# Substitutions in a minibinder against a Bdellovibrio MoaD/ThiS family protein

Target, a MoaD/ThiS family protein from Bdellovibrio: MKIDIKLFGQAKDYFPTSHFQIMSEKESLTVAEIKMKLISQALQPEKSRALIEDSALATEVRVLQNHEQITSGGVIFVLPPVCGG

Starting binder: QKQLSAEQKRIKQALEVLRMLVVQAFANDDEEDLEEIVKRLFKKGNLQKFLKENFSEEMVDELIKKASKAPSKKEKFKIVLKFIEELAAKLAQ

The predicted pose of the binder on its target:
């Protein structure tokens, strides 16, 4: 499946672009698996780990809970924790 | 007694996601993220169909123009957020 990643906020600091695709031959991916793929593709994977693991993932229609998985490609928003302003 | 259809529930959930994205873009003072949110509001799909049923193309164009010409980033965020809230209110009826 193809997943279109759209990074928000501080997540953009760890990738060369804020919009890119990740690919998987699996029929389904959990939230954790998507985060692992994101971390592995980050510019500095070890520095990105805490931010990405604490980020929420959402589709266009819902925020994904940690136990949820996707079974089809599409857009996934990466929403890191918001620091007070 | 009114029950929301499965489609109406998905639209409500989509509007809630978009509202969260605007709040995050506002907290980060990130106009690029806001522009992406606006593009997704009007992208073809179930949300666009809901927009067509409840707003004219002229009303949507006016909103886009108003947001793009806002005097500050804060005003842009407020305009988009208010629009999303109005859509959610129409769904709640």
């Amino acid at each position: 499946m193809k997943i279109d990643i759209k990074l928000f906020g501080q997540a953009k600091d760890y990738f060369p672009t804020s919009h890119f695709q990740i690919m998987s031959e699996k029929e389904s991916l959990t939230v954790a698996e998507i985060k692992m793929k994101l971390i592995s593709q980050a510019l500095q994977p070890e520095k990105s780990r805490a931010l990405i693991e604490d980020s929420a993932l959402a589709t266009e229609v819902r925020v994904l809970q940690n136990h949820e998985q996707i079974t089809s490609g599409g857009v996934i928003f990466v929403l890191p924790p918001v620091c007070g302003g | 007694q009114k029950q929301l259809s499965a489609e109406q529930k998905r639209i409500k959930q989509a509007l809630e996601v978009l509202r969260m994205l605007v709040v995050q873009a506002f907290a980060n003072d990130d106009e690029e993220d806001l522009e992406e949110i606006v593009k997704r509001l009007f992208k073809k799909g179930n949300l666009q169909k809901f927009l067509k049923e409840n707003f004219s193309e002229e009303m949507v164009d006016e909103l886009i123009k108003k947001a793009s010409k806002a005097p500050s980033k804060k005003e842009k965020f407020k305009i988009v957020l208010k629009f999303i809230e109005e859509l959610a209110a129409k769904l709640a009826q």

Nothing was measured in the laboratory; all structures and binding outcomes are computed predictions.

## 1. Binder position 43

Lys43→Arg left predicted affinity essentially unchanged, and the starting design remained the baseline. The lysine, in helix 2, had no steady target contact, and the arginine only grazed target Glu60 and Val75, apparently too lightly to matter.

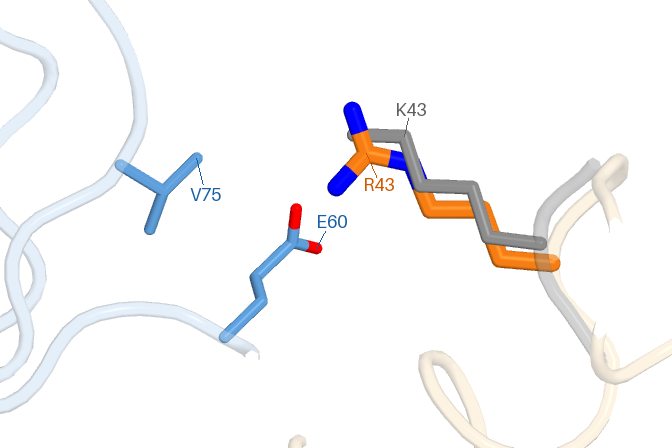
Lys43→Arg beside target Glu60 and Val75, with the old side chain in gray, the new one in orange and target residues in blue. Dashes in these pictures mark polar contacts in a single prediction; the text goes by what most predictions agree on, which may be fewer bonds.

## 2. Binder positions 14, 17, 32 and 40

With Ala14→Val, Val17→Ile, Glu32→Asp and Arg40→Ala, predicted affinity was far lower, and the variant was dropped. The complex could not be modelled reliably. In the baseline, Val17 packed against target Glu60, Val61, Arg62 and Phe77, while Arg40 formed a salt bridge with target Glu60. Losing that bridge or crowding helix 1 with larger side chains could each have contributed.

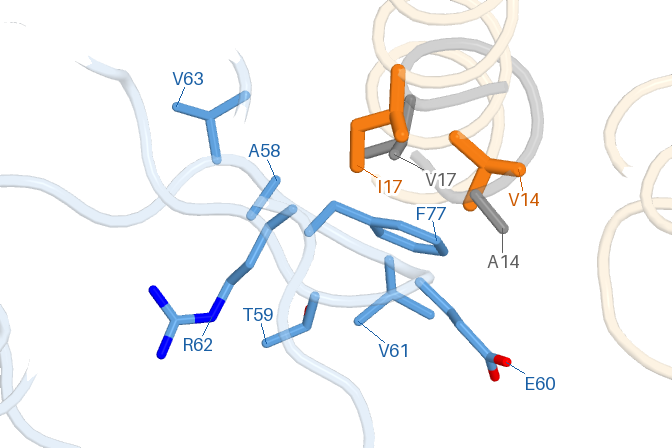
Val17→Ile and Ala14→Val with target Ala58 through Val63 and Phe77.

## 3. Binder positions 27, 28 and 30

Ala27→Val, Asn28→Asp and Asp30→Asn together came out level in the prediction and were not kept. Val27 lay against target Val82, as the alanine had. Asp28 gained a hydrogen bond to the target's Gly9 backbone and a salt bridge with its Lys12, while neutral Asn30 gave up the bridge to that lysine. Moving the negative charge may therefore have been an even exchange.

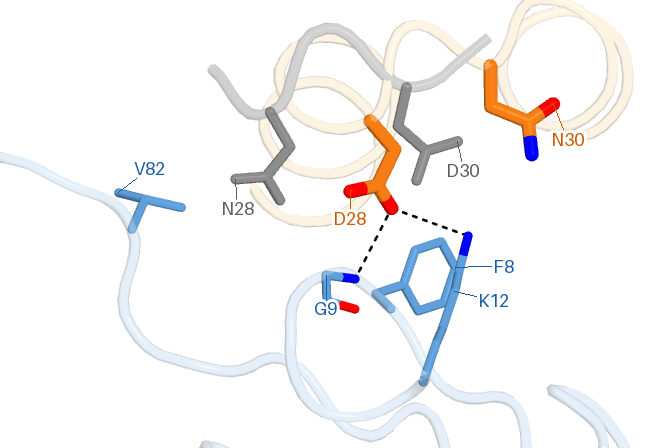
Asn28→Asp and Asp30→Asn with target Phe8, Gly9, Lys12 and Val82.

## 4. Binder positions 18, 21 and 44

The combination of Leu18→His, Leu21→Ala and Lys44→Val came out ahead in the prediction and became the baseline. Leu21 had packed against target Phe8, Phe77 and Leu79, whereas Ala21 reached only Phe8. His18 and Val44 made marginal new contacts around target Glu60.

Elsewhere, binder Ala14 gained a backbone hydrogen bond with target Val61, and binder Gln24 lost its packing on target Leu79 and Val82. A smaller residue 21 may have let helix 1 settle differently, but the same hydrogen bond had appeared in trial 3 without a net benefit, so the cause remained uncertain.

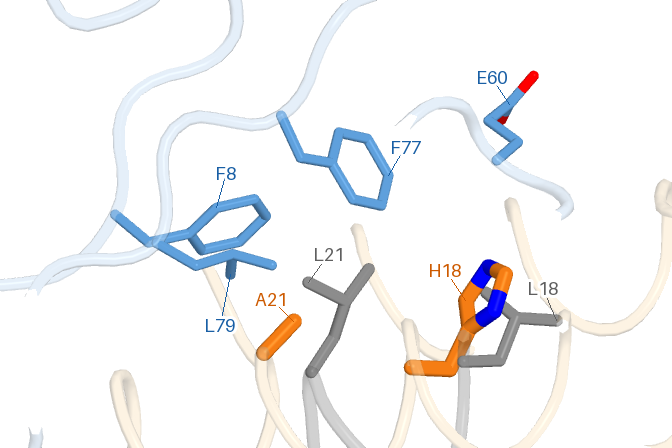
Leu21→Ala and Leu18→His with target Phe8, Glu60, Phe77 and Leu79.

## 5. Binder positions 21, 30 and 36

Ala21→Leu, Asp30→Glu and Glu36→Gln lowered predicted affinity and were set aside. The restored leucine regained target Phe77, and Glu30 kept the bridge to target Lys12 while adding a hydrogen bond to the Gly9 backbone. However, Gln36 lost the salt bridge with target Lys6. Binder Asp33 also lost its bridge to Lys6, and binder Arg40 its bridge to target Glu60. The lost charge pairs may have outweighed the added packing.

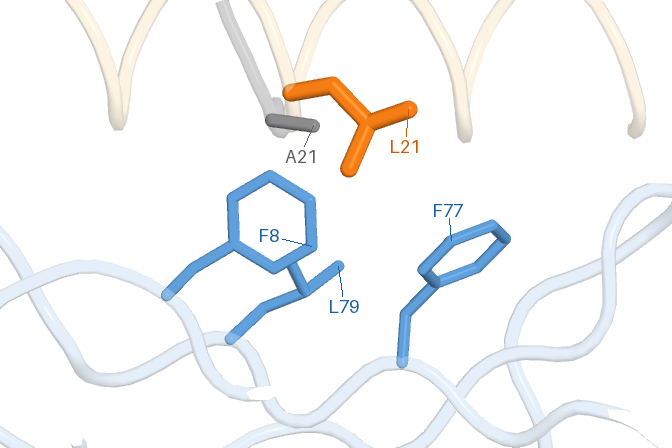
Ala21→Leu with target Phe8, Phe77 and Leu79.

## 6. Binder position 14

Ala14→Ser made no clear difference to predicted affinity, so the baseline stood. Serine preserved both the packing and the backbone hydrogen bond with target Val61, and added a hydrogen bond to the target's Glu60 backbone. That bond may only have repaid the cost of taking a hydroxyl out of water.

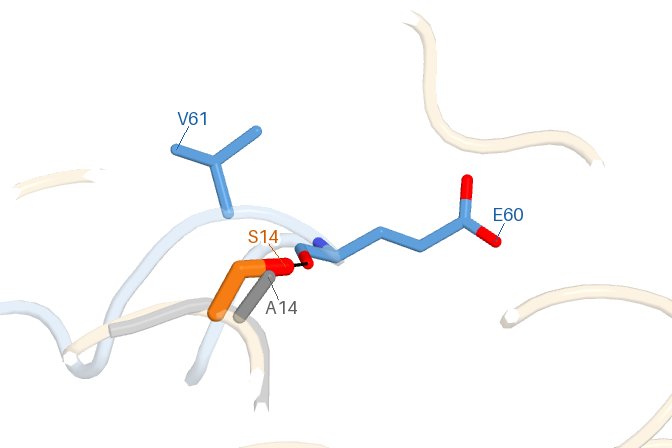
Ala14→Ser with target Glu60 and Val61.

## 7. Binder positions 17, 24, 33 and 40

A variant carrying Val17→Ala, Gln24→Asn, Asp33→Asn and Arg40→Lys fell far behind in the prediction and was discarded. It gave no dependable binding arrangement. Val17 had packed against target Ala58, Arg62, Val63 and Phe77, and Gln24 had hydrogen-bonded to the target's Pro80 backbone. Asp33 had paired with target Lys6 and Lys12, and Arg40 with target Glu60. Each substitution shortened or neutralized a contacting side chain, and their effects could not be separated.

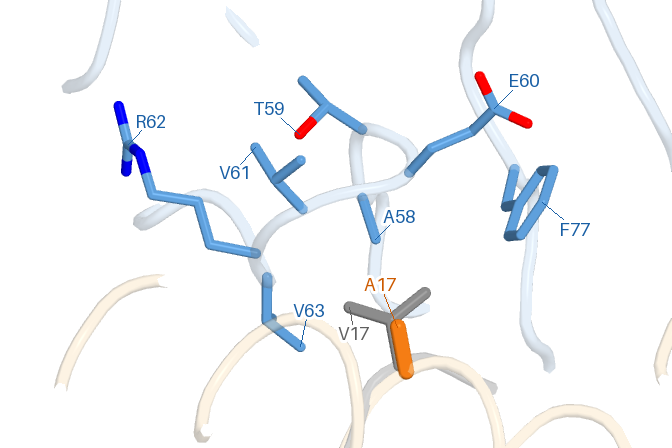
Val17→Ala, laid onto the baseline's pose, with target Ala58 through Val63 and Phe77.

## 8. Binder position 24

Predicted affinity was higher with Gln24→Ile, which was carried into the baseline. The glutamine, in helix 1, had packed against target Phe8, Gly9 and Pro80 and hydrogen-bonded to the Pro80 backbone. Isoleucine gave up that bond and packed against target Phe8, Leu79 and Pro80. This nonpolar patch probably suited a branched hydrocarbon better than an amide.

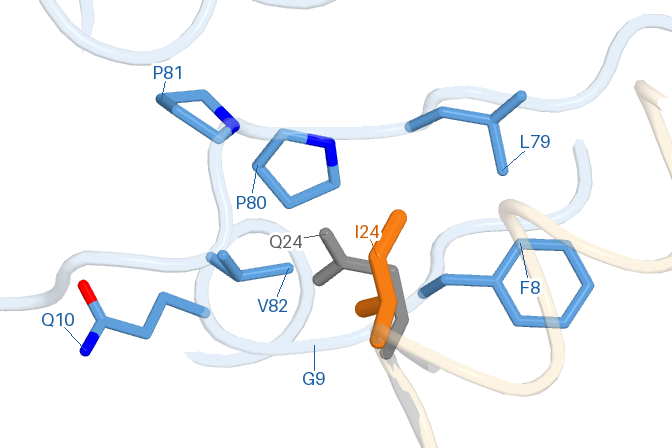
Gln24→Ile with target Phe8 through Gln10 and Leu79 through Val82.

## 9. Binder positions 20, 42, 43 and 55

Met20→Gln, Phe42→Met, Lys43→Arg and Phe55→Asn together raised predicted affinity, and all four entered the baseline. Met20 had packed against target Val63 and Leu79, which Gln20 only brushed. Arg43 lightly touched target Glu60, and positions 42 and 55 had no steady target contact before or after. These contacts did not explain the gain, and Lys43→Arg alone had been neutral on the starting design.

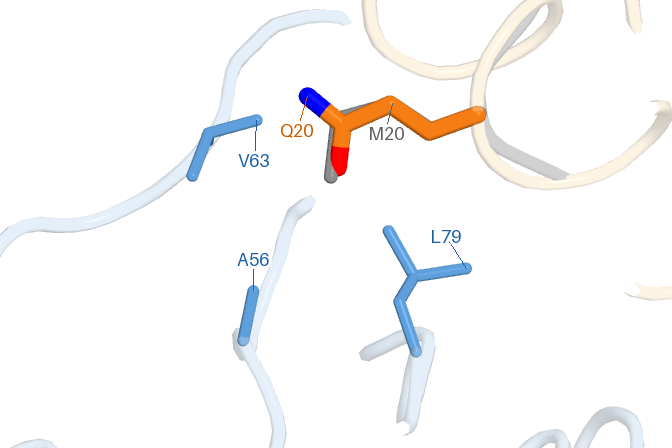
Met20→Gln with target Ala56, Val63 and Leu79.

## 10. Binder positions 14, 28 and 33

Ala14→Ser, Asn28→Ala and Asp33→Ala gave a far lower predicted affinity and were not retained. The binder could not be placed with confidence. Asn28 had rested on target Gly9, and Asp33 had bridged target Lys6 and Lys12 while packing against Phe8. Since Ser14 had been tolerated on an earlier baseline, the other two substitutions were the likelier causes.

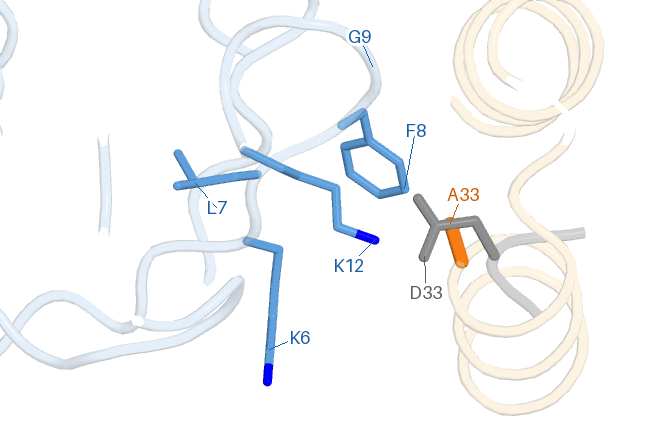
Asp33→Ala with target Lys6 through Gly9 and Lys12.

## 11. Binder position 33

On its own, Asp33→Ala came out far behind in the prediction, and the aspartate stayed. Alanine still packed against target Phe8 but could not form the salt bridges with target Lys6 and Lys12. Binder Ile24 also lost contact with target Val82. The result pointed to the carboxylate as a key part of the interface, and this substitution could by itself have accounted for trial 10.

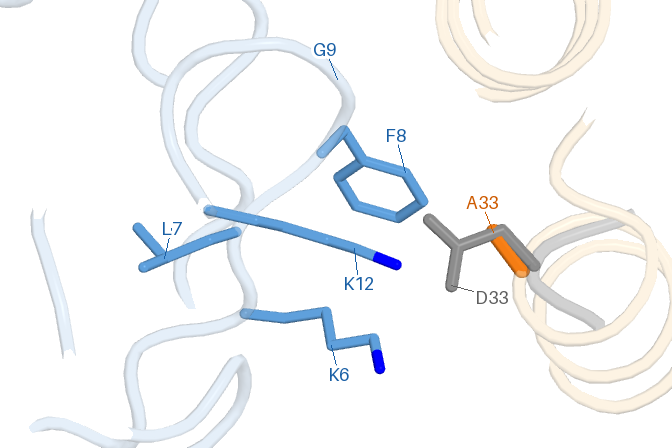
The single substitution Asp33→Ala with target Lys6 through Gly9 and Lys12.

## 12. Binder position 9

Predicted affinity was about the same after Lys9→Gln, which was not adopted. Neither side chain at this helix 1 position made steady contact with the target, consistent with a charge that played little part in the interface.

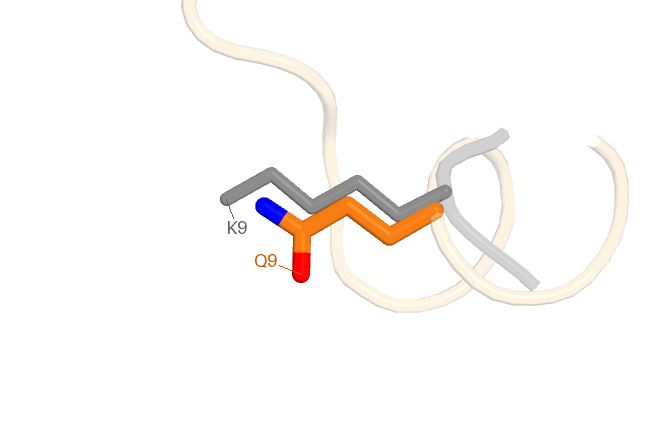
Lys9→Gln, with no target residue close enough to be drawn.

## 13. Binder positions 18, 24 and 30

His18→Lys, Ile24→Leu and Asp30→Ser put the design far behind in the prediction, and the baseline was retained. No reliable complex emerged. His18 had packed against target Glu60, Ile24 against target Phe8, Leu79, Pro80 and Val82, and Asp30 had paired with target Lys12. Serine removed that charge and leucine branches differently from isoleucine, but no single cause was isolated.

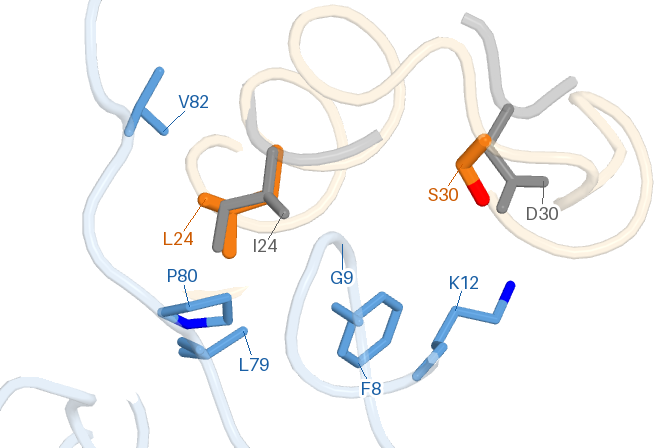
Ile24→Leu and Asp30→Ser, laid onto the baseline's pose, with target Phe8, Gly9, Lys12, Leu79, Pro80 and Val82.

## 14. Binder position 47

With Leu47→Lys, predicted affinity was lower, so the leucine was kept. Neither residue at this helix 3 position steadily contacted the target, yet binder Ile24 lost its packing on target Val82. The effect was presumably indirect, perhaps because a charged side chain disturbed the packing of the binder's own helices.

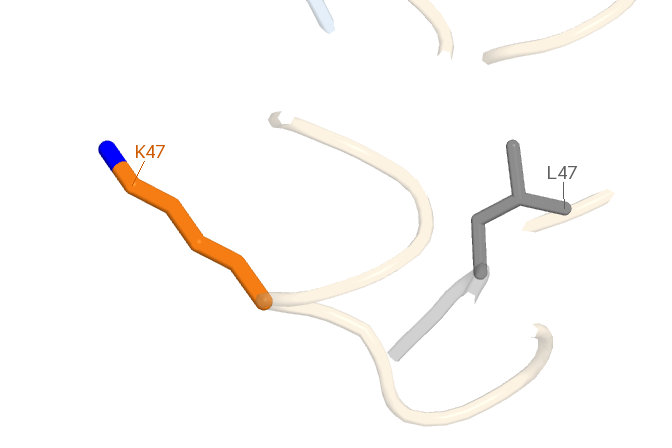
Leu47→Lys, with the old binder laid onto the new pose and no target residue close enough to be drawn.

## 15. Binder positions 14, 24, 27 and 30

Predicted affinity was much lower for Ala14→Lys, Ile24→Asn, Ala27→Leu and Asp30→Glu, and none was carried forward. The binder's placement was too uncertain to assign contacts. Lysine may have been too large where Ala14 lay close against target Val61, and asparagine put a polar group where Ile24 had covered the target's nonpolar patch. Ala27 had only grazed target Val82, and Glu30 preserved the charge that paired with target Lys12.

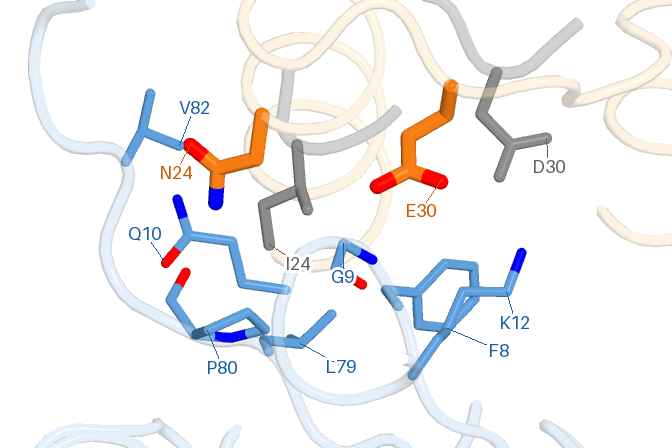
Ile24→Asn and Asp30→Glu, laid onto the baseline's pose, with target Phe8 through Gln10, Lys12, Leu79, Pro80 and Val82.

## 16. Binder position 33

Asp33→Trp also ended far behind in the prediction and was dropped. It yielded no trustworthy model of the complex. Tryptophan, like alanine, lacks the charge to pair with target Lys6 and Lys12. Similar outcomes with a small and a large side chain suggested that the missing carboxylate was the shared problem, although bulk may have added to it.

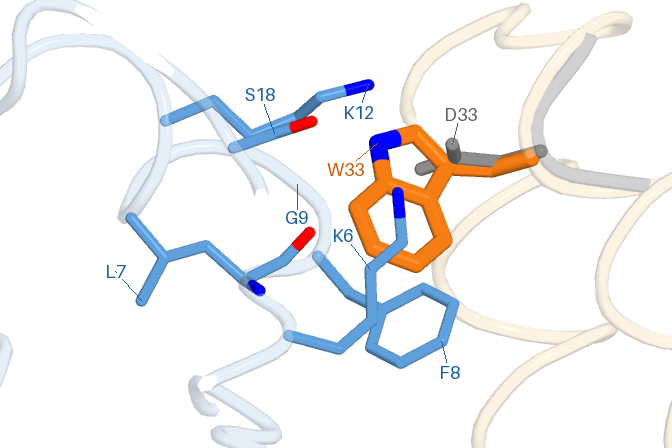
Asp33→Trp, laid onto the baseline's pose, with target Lys6 through Gly9, Lys12 and Ser18.

## 17. Binder positions 24, 36 and 37

Ile24→Met, Glu36→Ile and Ile37→Tyr sharply lowered predicted affinity, leaving the baseline in place. The binding geometry could not be established. Ile24 and Ile37 had both packed against target Phe8, and Glu36 had formed a salt bridge with target Lys6. Reshaping two contacts on that ring while removing a charge pair plausibly disrupted the site, though the individual contributions were unknown.

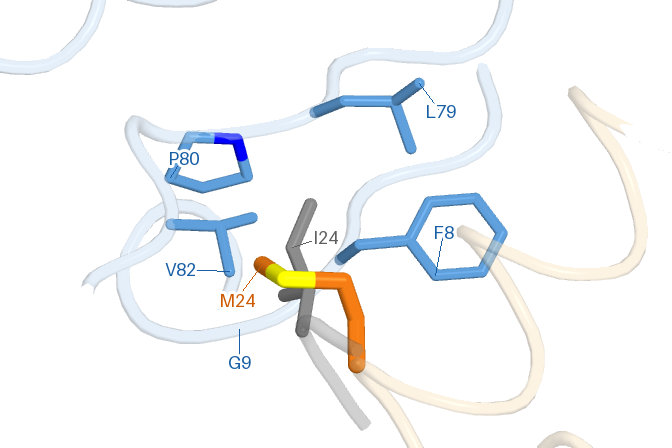
Ile24→Met with target Phe8, Gly9, Leu79, Pro80 and Val82.

## Final design and what the predictions favor

The best design was the baseline from trial 9. It carried Leu18→His, Met20→Gln, Leu21→Ala, Gln24→Ile, Phe42→Met, Lys43→Arg, Lys44→Val and Phe55→Asn. Its interface was modelled with confidence, and its predicted affinity was far higher than that of the starting design.

Final binder: QKQLSAEQKRIKQALEVHRQAVVIAFANDDEEDLEEIVKRLMRVGNLQKFLKENNSEEMVDELIKKASKAPSKKEKFKIVLKFIEELAAKLAQ

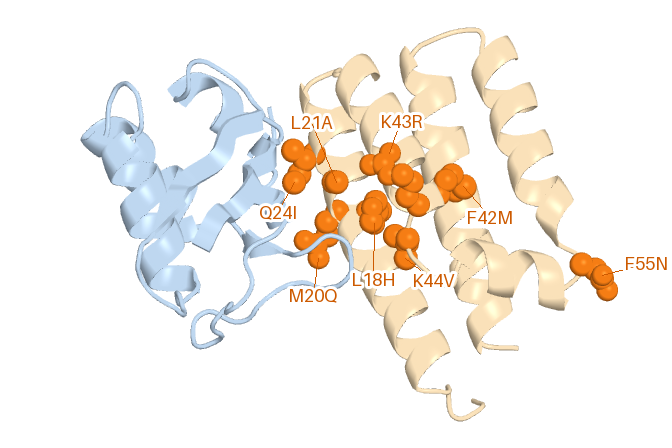
The final complex, with the target in pale blue, the binder in pale orange and side chains that differ from the start as orange spheres.

The predictions favored nonpolar packing around target Phe8, flanked by acidic side chains. The clearest evidence, from single substitutions, supported binder Ile24 on target Phe8, Leu79, Pro80 and Val82, and binder Asp33 paired with target Lys6 and Lys12. Binder Ala21 and Ile37 also lay against Phe8, while Asp30 and Glu36 added salt bridges to Lys12 and Lys6, respectively.

Along the target's Ala58–Val63 stretch, the favored arrangement had a small binder residue at 14 (alanine or serine) against target Val61, Val17 against target Ala58, Arg62, Val63 and Phe77, and Arg40 paired with target Glu60. Positions 17, 21, 30, 36, 37 and 40 were changed only in combinations, so their preferences were less certain.

The predictions argued against an uncharged residue at binder position 33 and against lysine at 47, even though that position lay outside the interface. Every variant that replaced Ile24, Val17 or Arg40 also fared poorly, always with other substitutions present. Extra hydrogen bonds or larger side chains did not reliably raise predicted affinity, and the predictions favored keeping the charge pairs intact around a closely fitted nonpolar patch.